# Nanobody variants against a bacterial acylphosphatase

The target was an acylphosphatase from Alphaproteobacteria, a small enzyme that hydrolyses acyl phosphates. The site combined a stretch of β-sheet with the helix beside it.

Target sequence: MTCLRVHVHGLVQGVGFRDFLMQSAGHHKLDGWVRNRADGSVEALVSGPTKAVELFVSHATQGPQGAKVSAVDLHNSEPPKDKGFIRRPSI

Starting nanobody: QVQLQESGGGLVQPGGSLRLSCAASGYTYSFGAMNWVRQAPGEGREWVSGIIEIVDLTYYADSVKGRFTIARDNVKNTLYLLMDSLKSDDTAVYYCARSEQWRKEVGLIPYWGQGTQVTVSS

In silico complex, binder last:
């Protein structure tokens, strides 16, 4: 079991990135959330089996069509209290 | 202190193969990325391949896809670049480079080895 905080930088907002990550998390039954940040990045918390989290990170480095990912920052984090993967308000 | 030392370079004929190694030390395993970057004479640095250590994700420049393979031995803390089907325009100094988080652009990578020369010539 692995829980990561993921920050995705580049041309990553306004290109369907959050929906793209929500689909990845849903297919792998991962828990967590995704949101846009005021600095232009996309932030996620992802929790689940290590191999599934690895696939999520792979998708985050690729992004949907139209995205240009320049950097991905990963940090260990505490898991979410609730099951499911949700969209959170932008901050 | 991060230390990176490349080896395995040399002279090889077109179509040949070579394996580069990078001995790495001075950091704990984390979310860092290890990279191979090359510089041909008179040119800028060209990112070749990379790996995100903890999640074992590998990436390649289009110019080397299908010919080069990046790999890592966590026990030896050694990064490899397996180069097949070498061409004359692969001639360059090859650097092992590390960042504390994944970065696509070469200019954002802070730690570098000394480089190892690869020469592809008949």
């Amino acid at each position: 079991m692995t829980c990561l905080r993921v920050h995705v930088h580049g041309l990553v907002q306004g290109v369907g990135f959050r929906d793209f990550l929500m689909q990845s998390a849903g297919h792998h039954k991962l828990d967590g959330w995704v949101r846009n940040r005021a600095d232009g990045s996309v932030e996620a918390l992802v929790s689940g089996p290590t191999k599934a989290v690895e696939l999520f990170v792979s998708h985050a480095t690729q992004g949907p069509q139209g995205a240009k990912v320049s950097a991905v920052d990963l940090h260990n984090s505490e898991p979410p209290k609730d099951k499911g993967f949700i969209r959170r308000p932008s901050i | 202190q991060v230390q990176l030392q490349e080896s395995g370079g040399g002279l090889v004929q077109p179509g040949g193969s070579l394996r580069l190694s990078c001995a790495a030390s001075g950091y704990t395993y984390s979310f860092g990325a290890m990279n191979w970057v090359r510089q041909a004479p008179g040119e800028g640095r060209e990112w070749v391949s990379g790996i995100i250590e903890i999640v074992d994700l590998t990436y390649y420049a289009d110019s080397v896809k299908g010919r080069f393979t990046i790999a890592r031995d966590n026990v030896k803390n050694t990064l490899y670049l397996l180069m097949d089907s070498l061409k004359s325009d692969d001639t360059a100094v090859y650097y092992c480079a590390r960042s504390e988080q994944w970065r696509k652009e070469v200019g954002l990578i802070p730690y570098w080895g000394q480089g190892t020369q690869v020469t592809v010539s008949s």

All structures and binding changes were computed predictions, with nothing measured at the bench.

In the starting model, the nanobody's CDR3 loop followed the target strand from S70 to L74, CDR1 covered that strand's far end, and CDR2 rested on the helix. Each candidate was built on the best design so far, the reference, and compared with it.

## F31V/R103S

Binder F31, in CDR1, lay against target L4, L74, H75 and N76, while R103, in CDR3, touched target A71 and formed a salt bridge with D73. The modelled interface improved, and this candidate became the reference.

V31 only grazed target L74, but binder I54 now reached target L4 and L74, perhaps using space the ring had vacated. S103 hydrogen-bonded to the backbone of target S70, while binder K104 lost its backbone bond to that residue. Neither mutation could be credited alone.

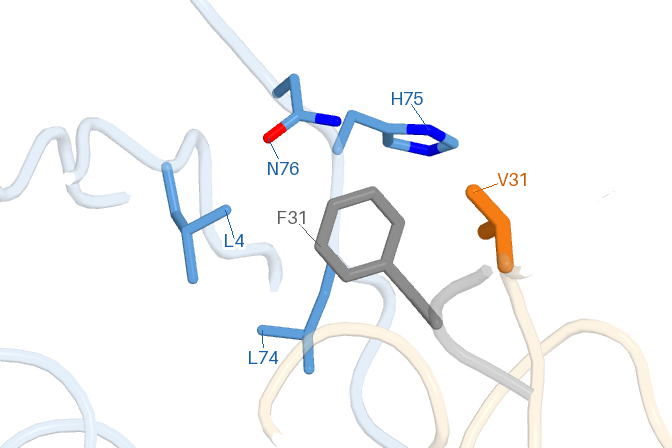
F31V beside target L4, L74, H75 and N76, with the old side chain gray, the new one orange and target residues blue. These views use one predicted model apiece and draw its polar contacts as dashes; a bond that most other predictions lack is treated as absent in the text.

## W102Q

Binder W102 contacted target T61 and V72, pairing backbones with the latter. With glutamine there, the candidate ranked far lower. No reliable pose emerged, suggesting that the large ring was needed to seat CDR3 between helix and strand.

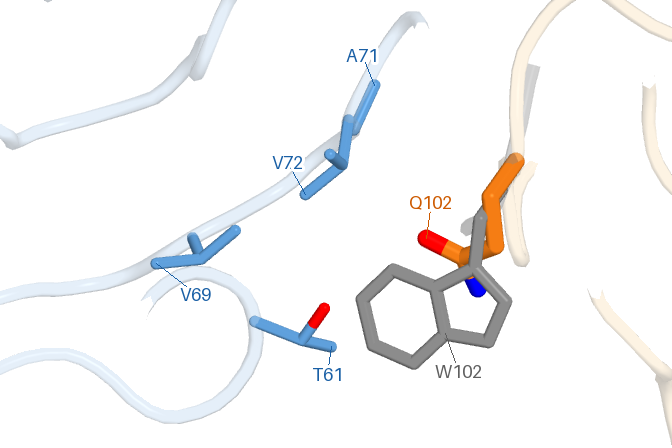
W102Q with target T61, V69, A71 and V72.

## V31S/Q101R

Binder V31 skimmed target L74, and Q101, in CDR3, touched target A71 and hydrogen-bonded to D73. This pair outperformed the reference in silico and was carried forward.

S31 remained peripheral, whereas R101 formed a salt bridge with target D73. Pairing opposite charges plausibly helped, although the mutations were not separated.

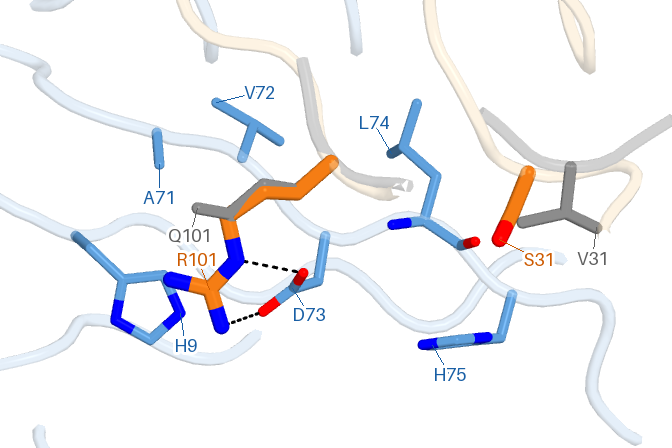
Q101R and V31S near target H9, D73, L74 and H75.

## W102M/S103W

Binder W102 spanned target T61 and V72, and S103 touched target A71 and bonded to the S70 backbone. The modelled interface deteriorated sharply, leaving no dependable pose. Losing one ring or crowding in another could have been responsible.

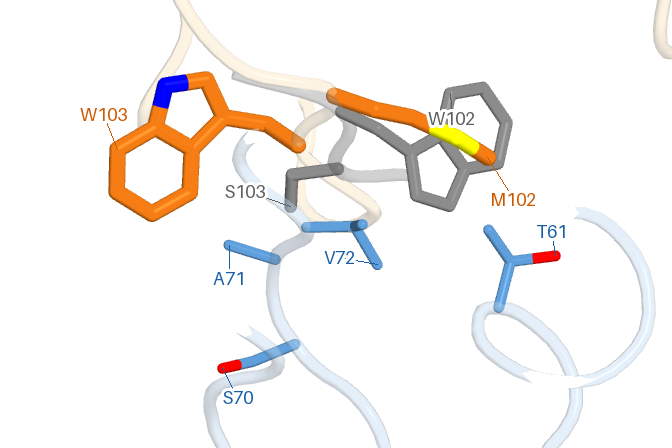
W102M and S103W with target T61, S70, A71 and V72.

## S31V/I52V

Binder S31 brushed target L74 and H75, while I52, in CDR2, leaned on target L74. The candidate was expected to be a much weaker binder and could not be placed with confidence. Valine at 31 had been tolerated earlier, so suspicion fell, without proof, on shortening I52.

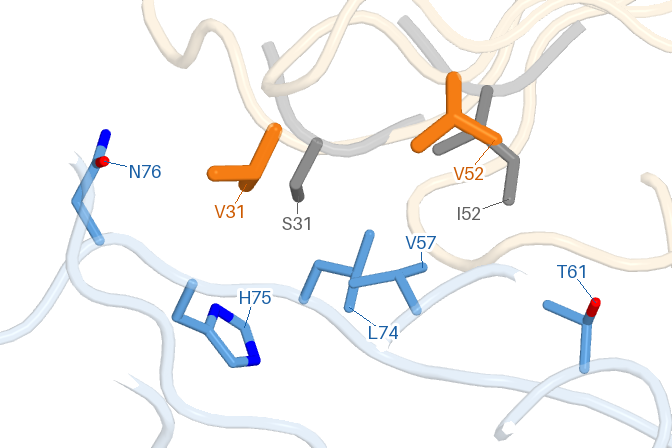
S31V and I52V near target V57, T61, L74 and H75.

## I54T/Y59G

In CDR2, I54 covered target L4, L74, H75 and N76, and Y59 rested on target T61 with a hydrogen bond. These mutations were expected to reduce affinity greatly. The pose became uncertain, possibly because both removed packing surface.

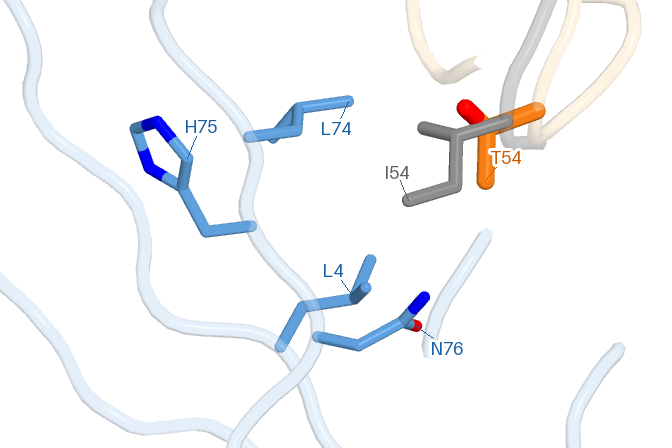
I54T with target L4, L74, H75 and N76.

## S103L

Binder S103 still touched target A71 and hydrogen-bonded to the S70 backbone. Leucine ranked far higher, giving a new reference.

L103 itself made little contact, but its neighbours gained: R101 hydrogen-bonded to target H9, W102 reached target A71, and K104 recovered its backbone bond with target S70. Binder E105 and L108 lost contact with S70. Removing serine's competing bond may have let the loop settle better along the strand.

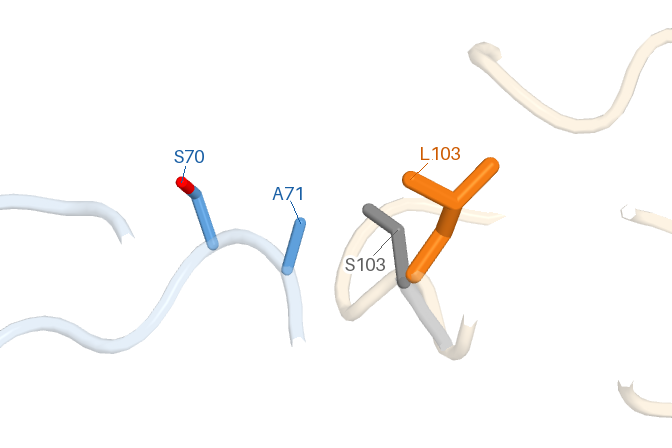
S103L beside target S70 and A71.

## Y59R/R101N

Binder Y59 bonded to target T61, and R101 engaged target H9, A71 and D73. The candidate underperformed in silico. R59 scarcely reached T61, while N101 hydrogen-bonded to D73 but lost the salt bridge and arginine's other partners. Either loss could have mattered.

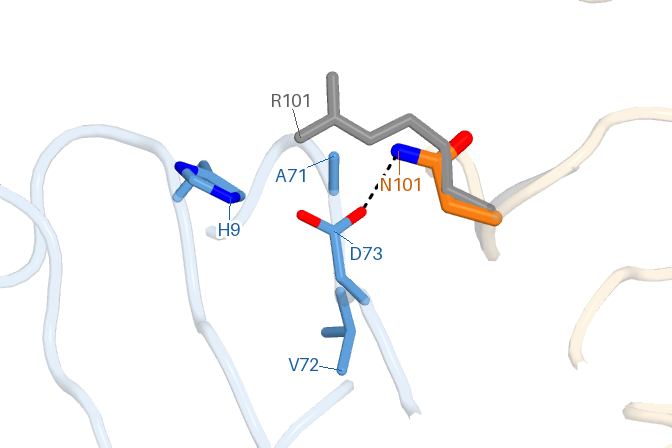
R101N with target H9, A71, V72 and D73.

## R101Y

Here only binder R101 changed, the residue linking target H9 and D73. The modelled interface deteriorated. Tyrosine still lay against target A71 and D73, but without the salt bridge or the H9 bond, suggesting that packing could not replace polar interactions.

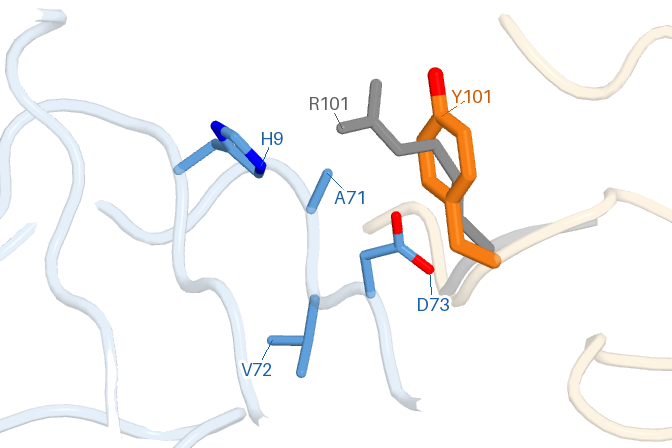
R101Y facing target H9, A71, V72 and D73.

## R101H

Histidine then replaced the same arginine, opposite target H9, A71 and D73. This candidate ranked far lower. Shorter and mostly neutral, H101 contacted only D73, with a hydrogen bond. Lost reach and charge probably hurt, although the contacts did not explain why it fared worse than the asparagine candidate.

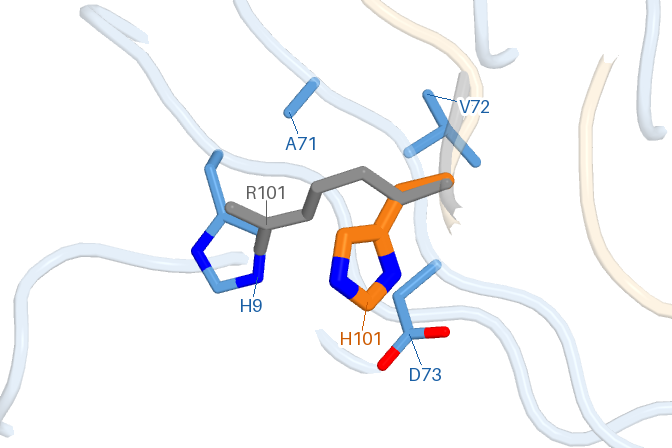
R101H near target H9, A71, V72 and D73.

## I54Q/Y59K

Binder I54 occupied the patch around target L4 and L74, and Y59 lay on target T61. A much weaker binder was predicted. Q54 still touched L4 and L74 and bonded to target N76, while K59 offered T61 a hydrogen bond without packing. Polar bonds apparently did not compensate for lost nonpolar surface.

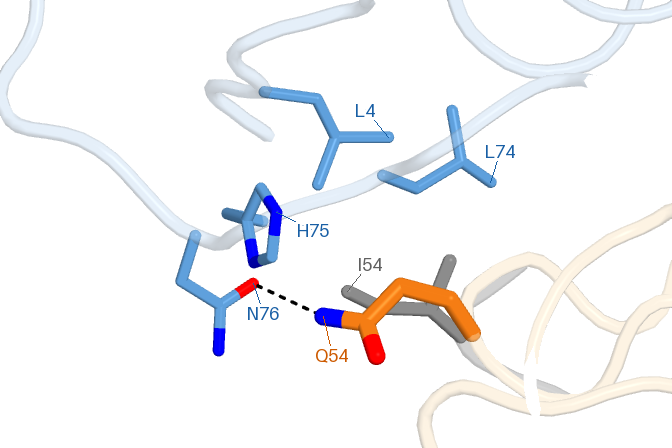
I54Q with target L4, L74, H75 and N76.

## I54L/R101E

Binder I54 touched target L4 and L74 through N76, while R101 paired with target D73. The mutations were expected to reduce affinity. L54 lost L4 and N76, and E101 brought negative charge close to D73. Altered shape and repulsion were both plausible causes.

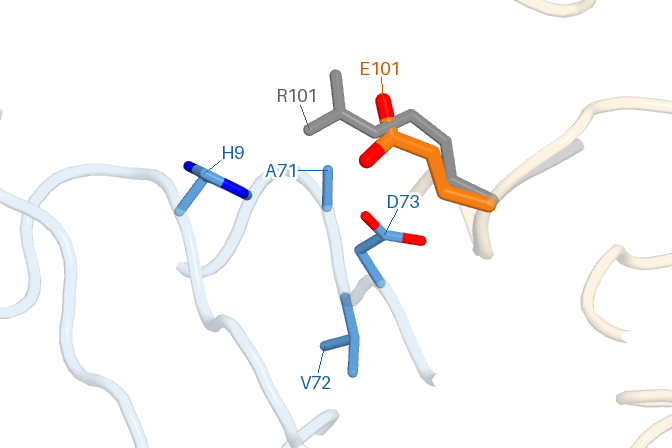
R101E facing target H9, A71, V72 and D73.

## E53V/L103T

Binder E53, in CDR2, had no consistent target contact, and L103 grazed target S70 and A71. The candidate ranked lower. Like serine, T103 bonded to the S70 backbone, and the contacts that R101, W102 and K104 had gained with leucine disappeared. That fitted the competing-bond idea, though E53V might have contributed.

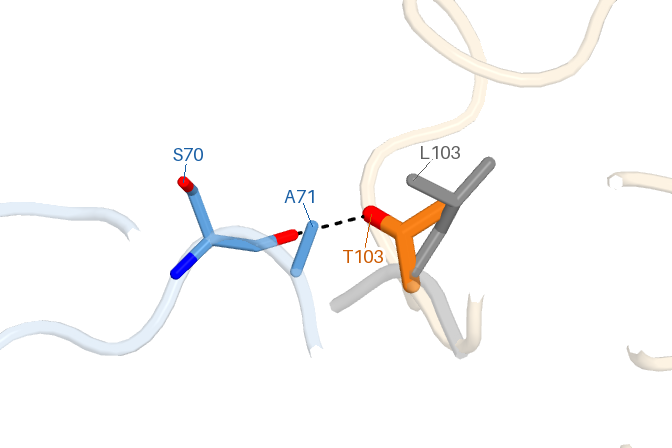
L103T beside target S70 and A71.

## G32Q/L103T

Threonine again replaced the lightly contacting binder L103, now alongside a mutation of CDR1's G32, which had no stable target partner. This pair underperformed in silico. Q32 bonded to the backbone of target L74, but the same CDR3 contacts vanished, pointing toward the shared threonine.

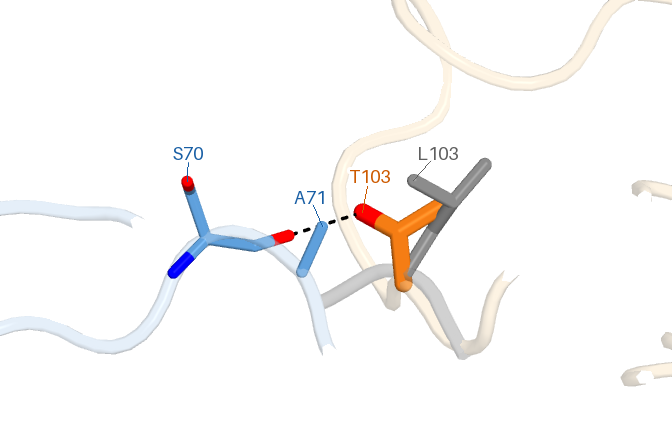
L103T with target S70 and A71.

## L57Y/K104M

Binder L57, in CDR2, sat against target V57 and S58, and K104 paired backbones with target S70. The modelled interface deteriorated severely. With no trustworthy pose, crowding at the helix could not be distinguished from disruption at the strand.

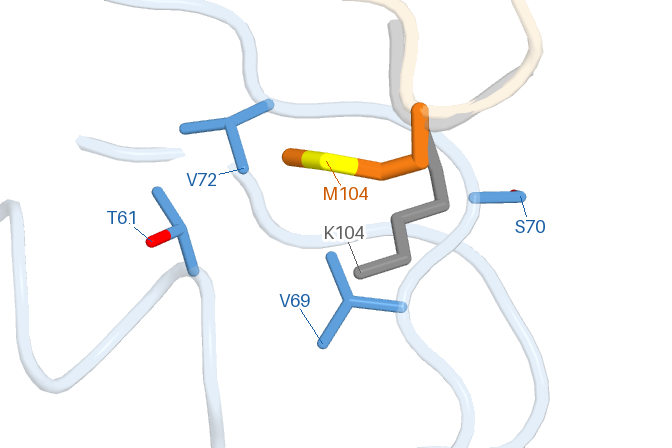
K104M with target T61, V69, S70 and V72.

## V55S/L103T

Binder V55, in CDR2, rested on target E54, and L103 brushed target S70 and A71. The candidate ranked far lower and had no well-defined pose. The drop exceeded those of the other threonine candidates, hinting that valine's packing mattered.

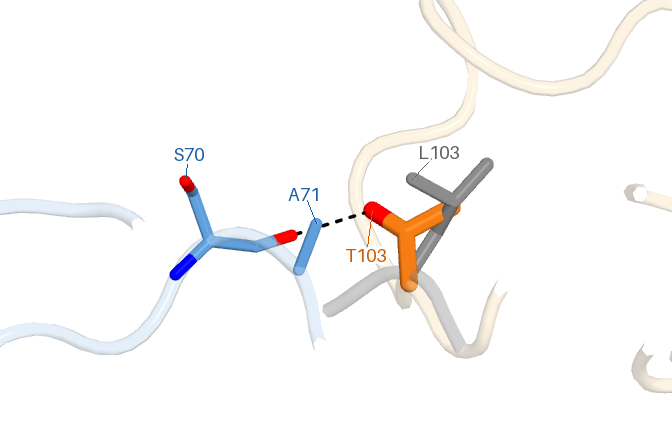
L103T near target S70 and A71.

## R101H/L103K

Binder R101 held target H9 and D73, while L103 skimmed target S70 and A71. Predicted affinity fell steeply. H101 retained only D73, and K103 stayed as marginal as leucine. Histidine alone had already caused a large loss, so lysine's effect remained unclear.

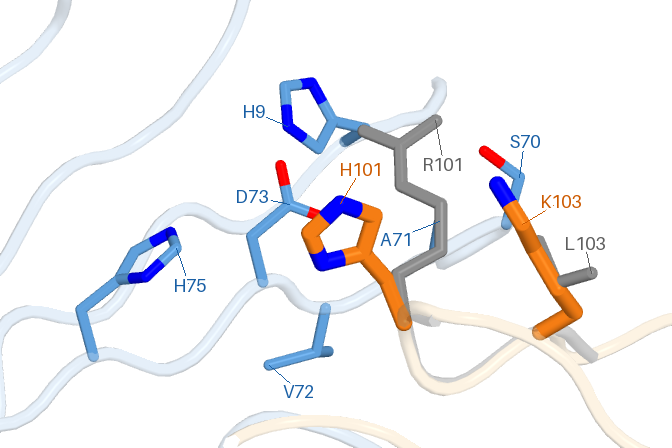
R101H and L103K with target H9, S70, A71 and D73.

## V55H/K104V

Binder V55 contacted target E54, and K104 shared a backbone bond with target S70. The candidate underperformed heavily in silico. H55 instead met target T2 and N76, V104 touched target V69, and binder Y59 lost its bond to target T61. The nanobody appeared to have shifted, perhaps to accommodate either new side chain.

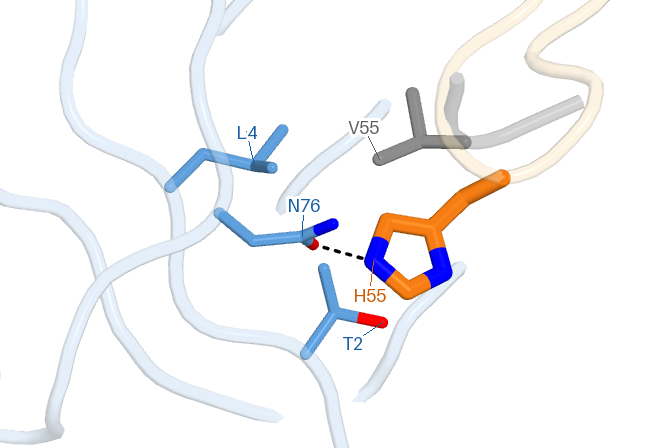
V55H with target T2, L4 and N76, the old binder overlaid on the new pose.

## R101H/W102R

Binder R101 engaged target H9, A71 and D73, and W102 lay against target T61, A71 and V72. This candidate was expected to bind far more weakly, and no convincing pose was found. Replacing tryptophan with a charged residue may have compounded histidine's cost.

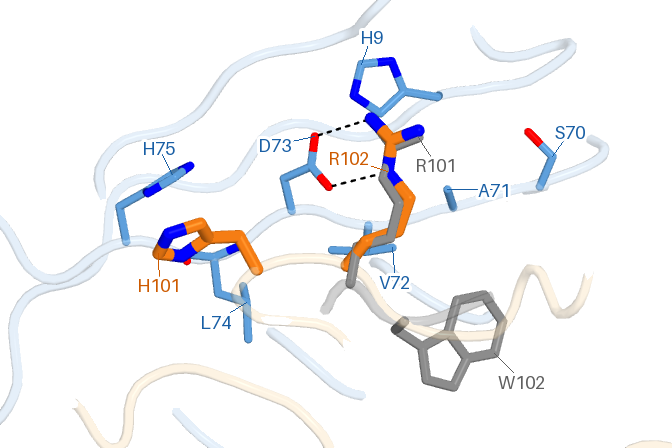
R101H and W102R near target H9, A71, V72 and D73.

## F31S/Q101R/R103L, taken together

The best design was the reference established by S103L. It carried F31S/Q101R/R103L relative to the start, ranked far higher, and had a confidently predicted interface.

Final nanobody: QVQLQESGGGLVQPGGSLRLSCAASGYTYSSGAMNWVRQAPGEGREWVSGIIEIVDLTYYADSVKGRFTIARDNVKNTLYLLMDSLKSDDTAVYYCARSERWLKEVGLIPYWGQGTQVTVSS

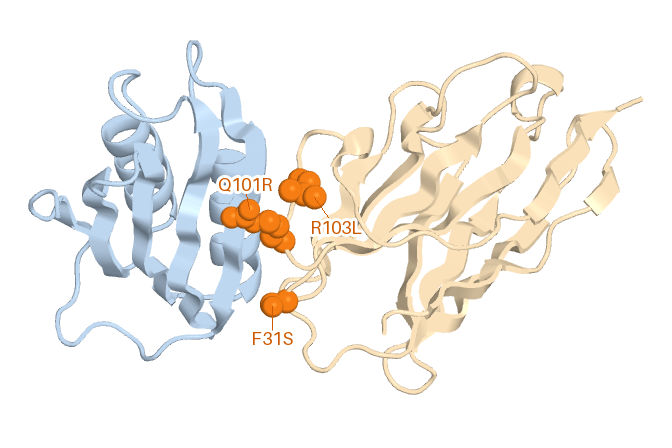
The final complex, with the target pale blue, the binder pale orange and side chains differing from the start as orange spheres.

Along the target strand, the predictions favored arginine at binder position 101 to reach target D73 and H9, tryptophan at 102 to span target T61 and V72, and backbone bonds from W102 and K104. At 103 they preferred leucine to serine, and probably to threonine, whose extra hydrogen bonds coincided with lost neighbouring contacts.

In CDR2, they favored keeping nonpolar I54 over target L4 and L74, with V55, L57 and aromatic Y59 along the helix, though this evidence came from paired mutations. A small residue sufficed at binder position 31. The changes to avoid, according to the models, were removing the positive charge at 101, replacing W102, and trading CDR2's packing for polar contacts.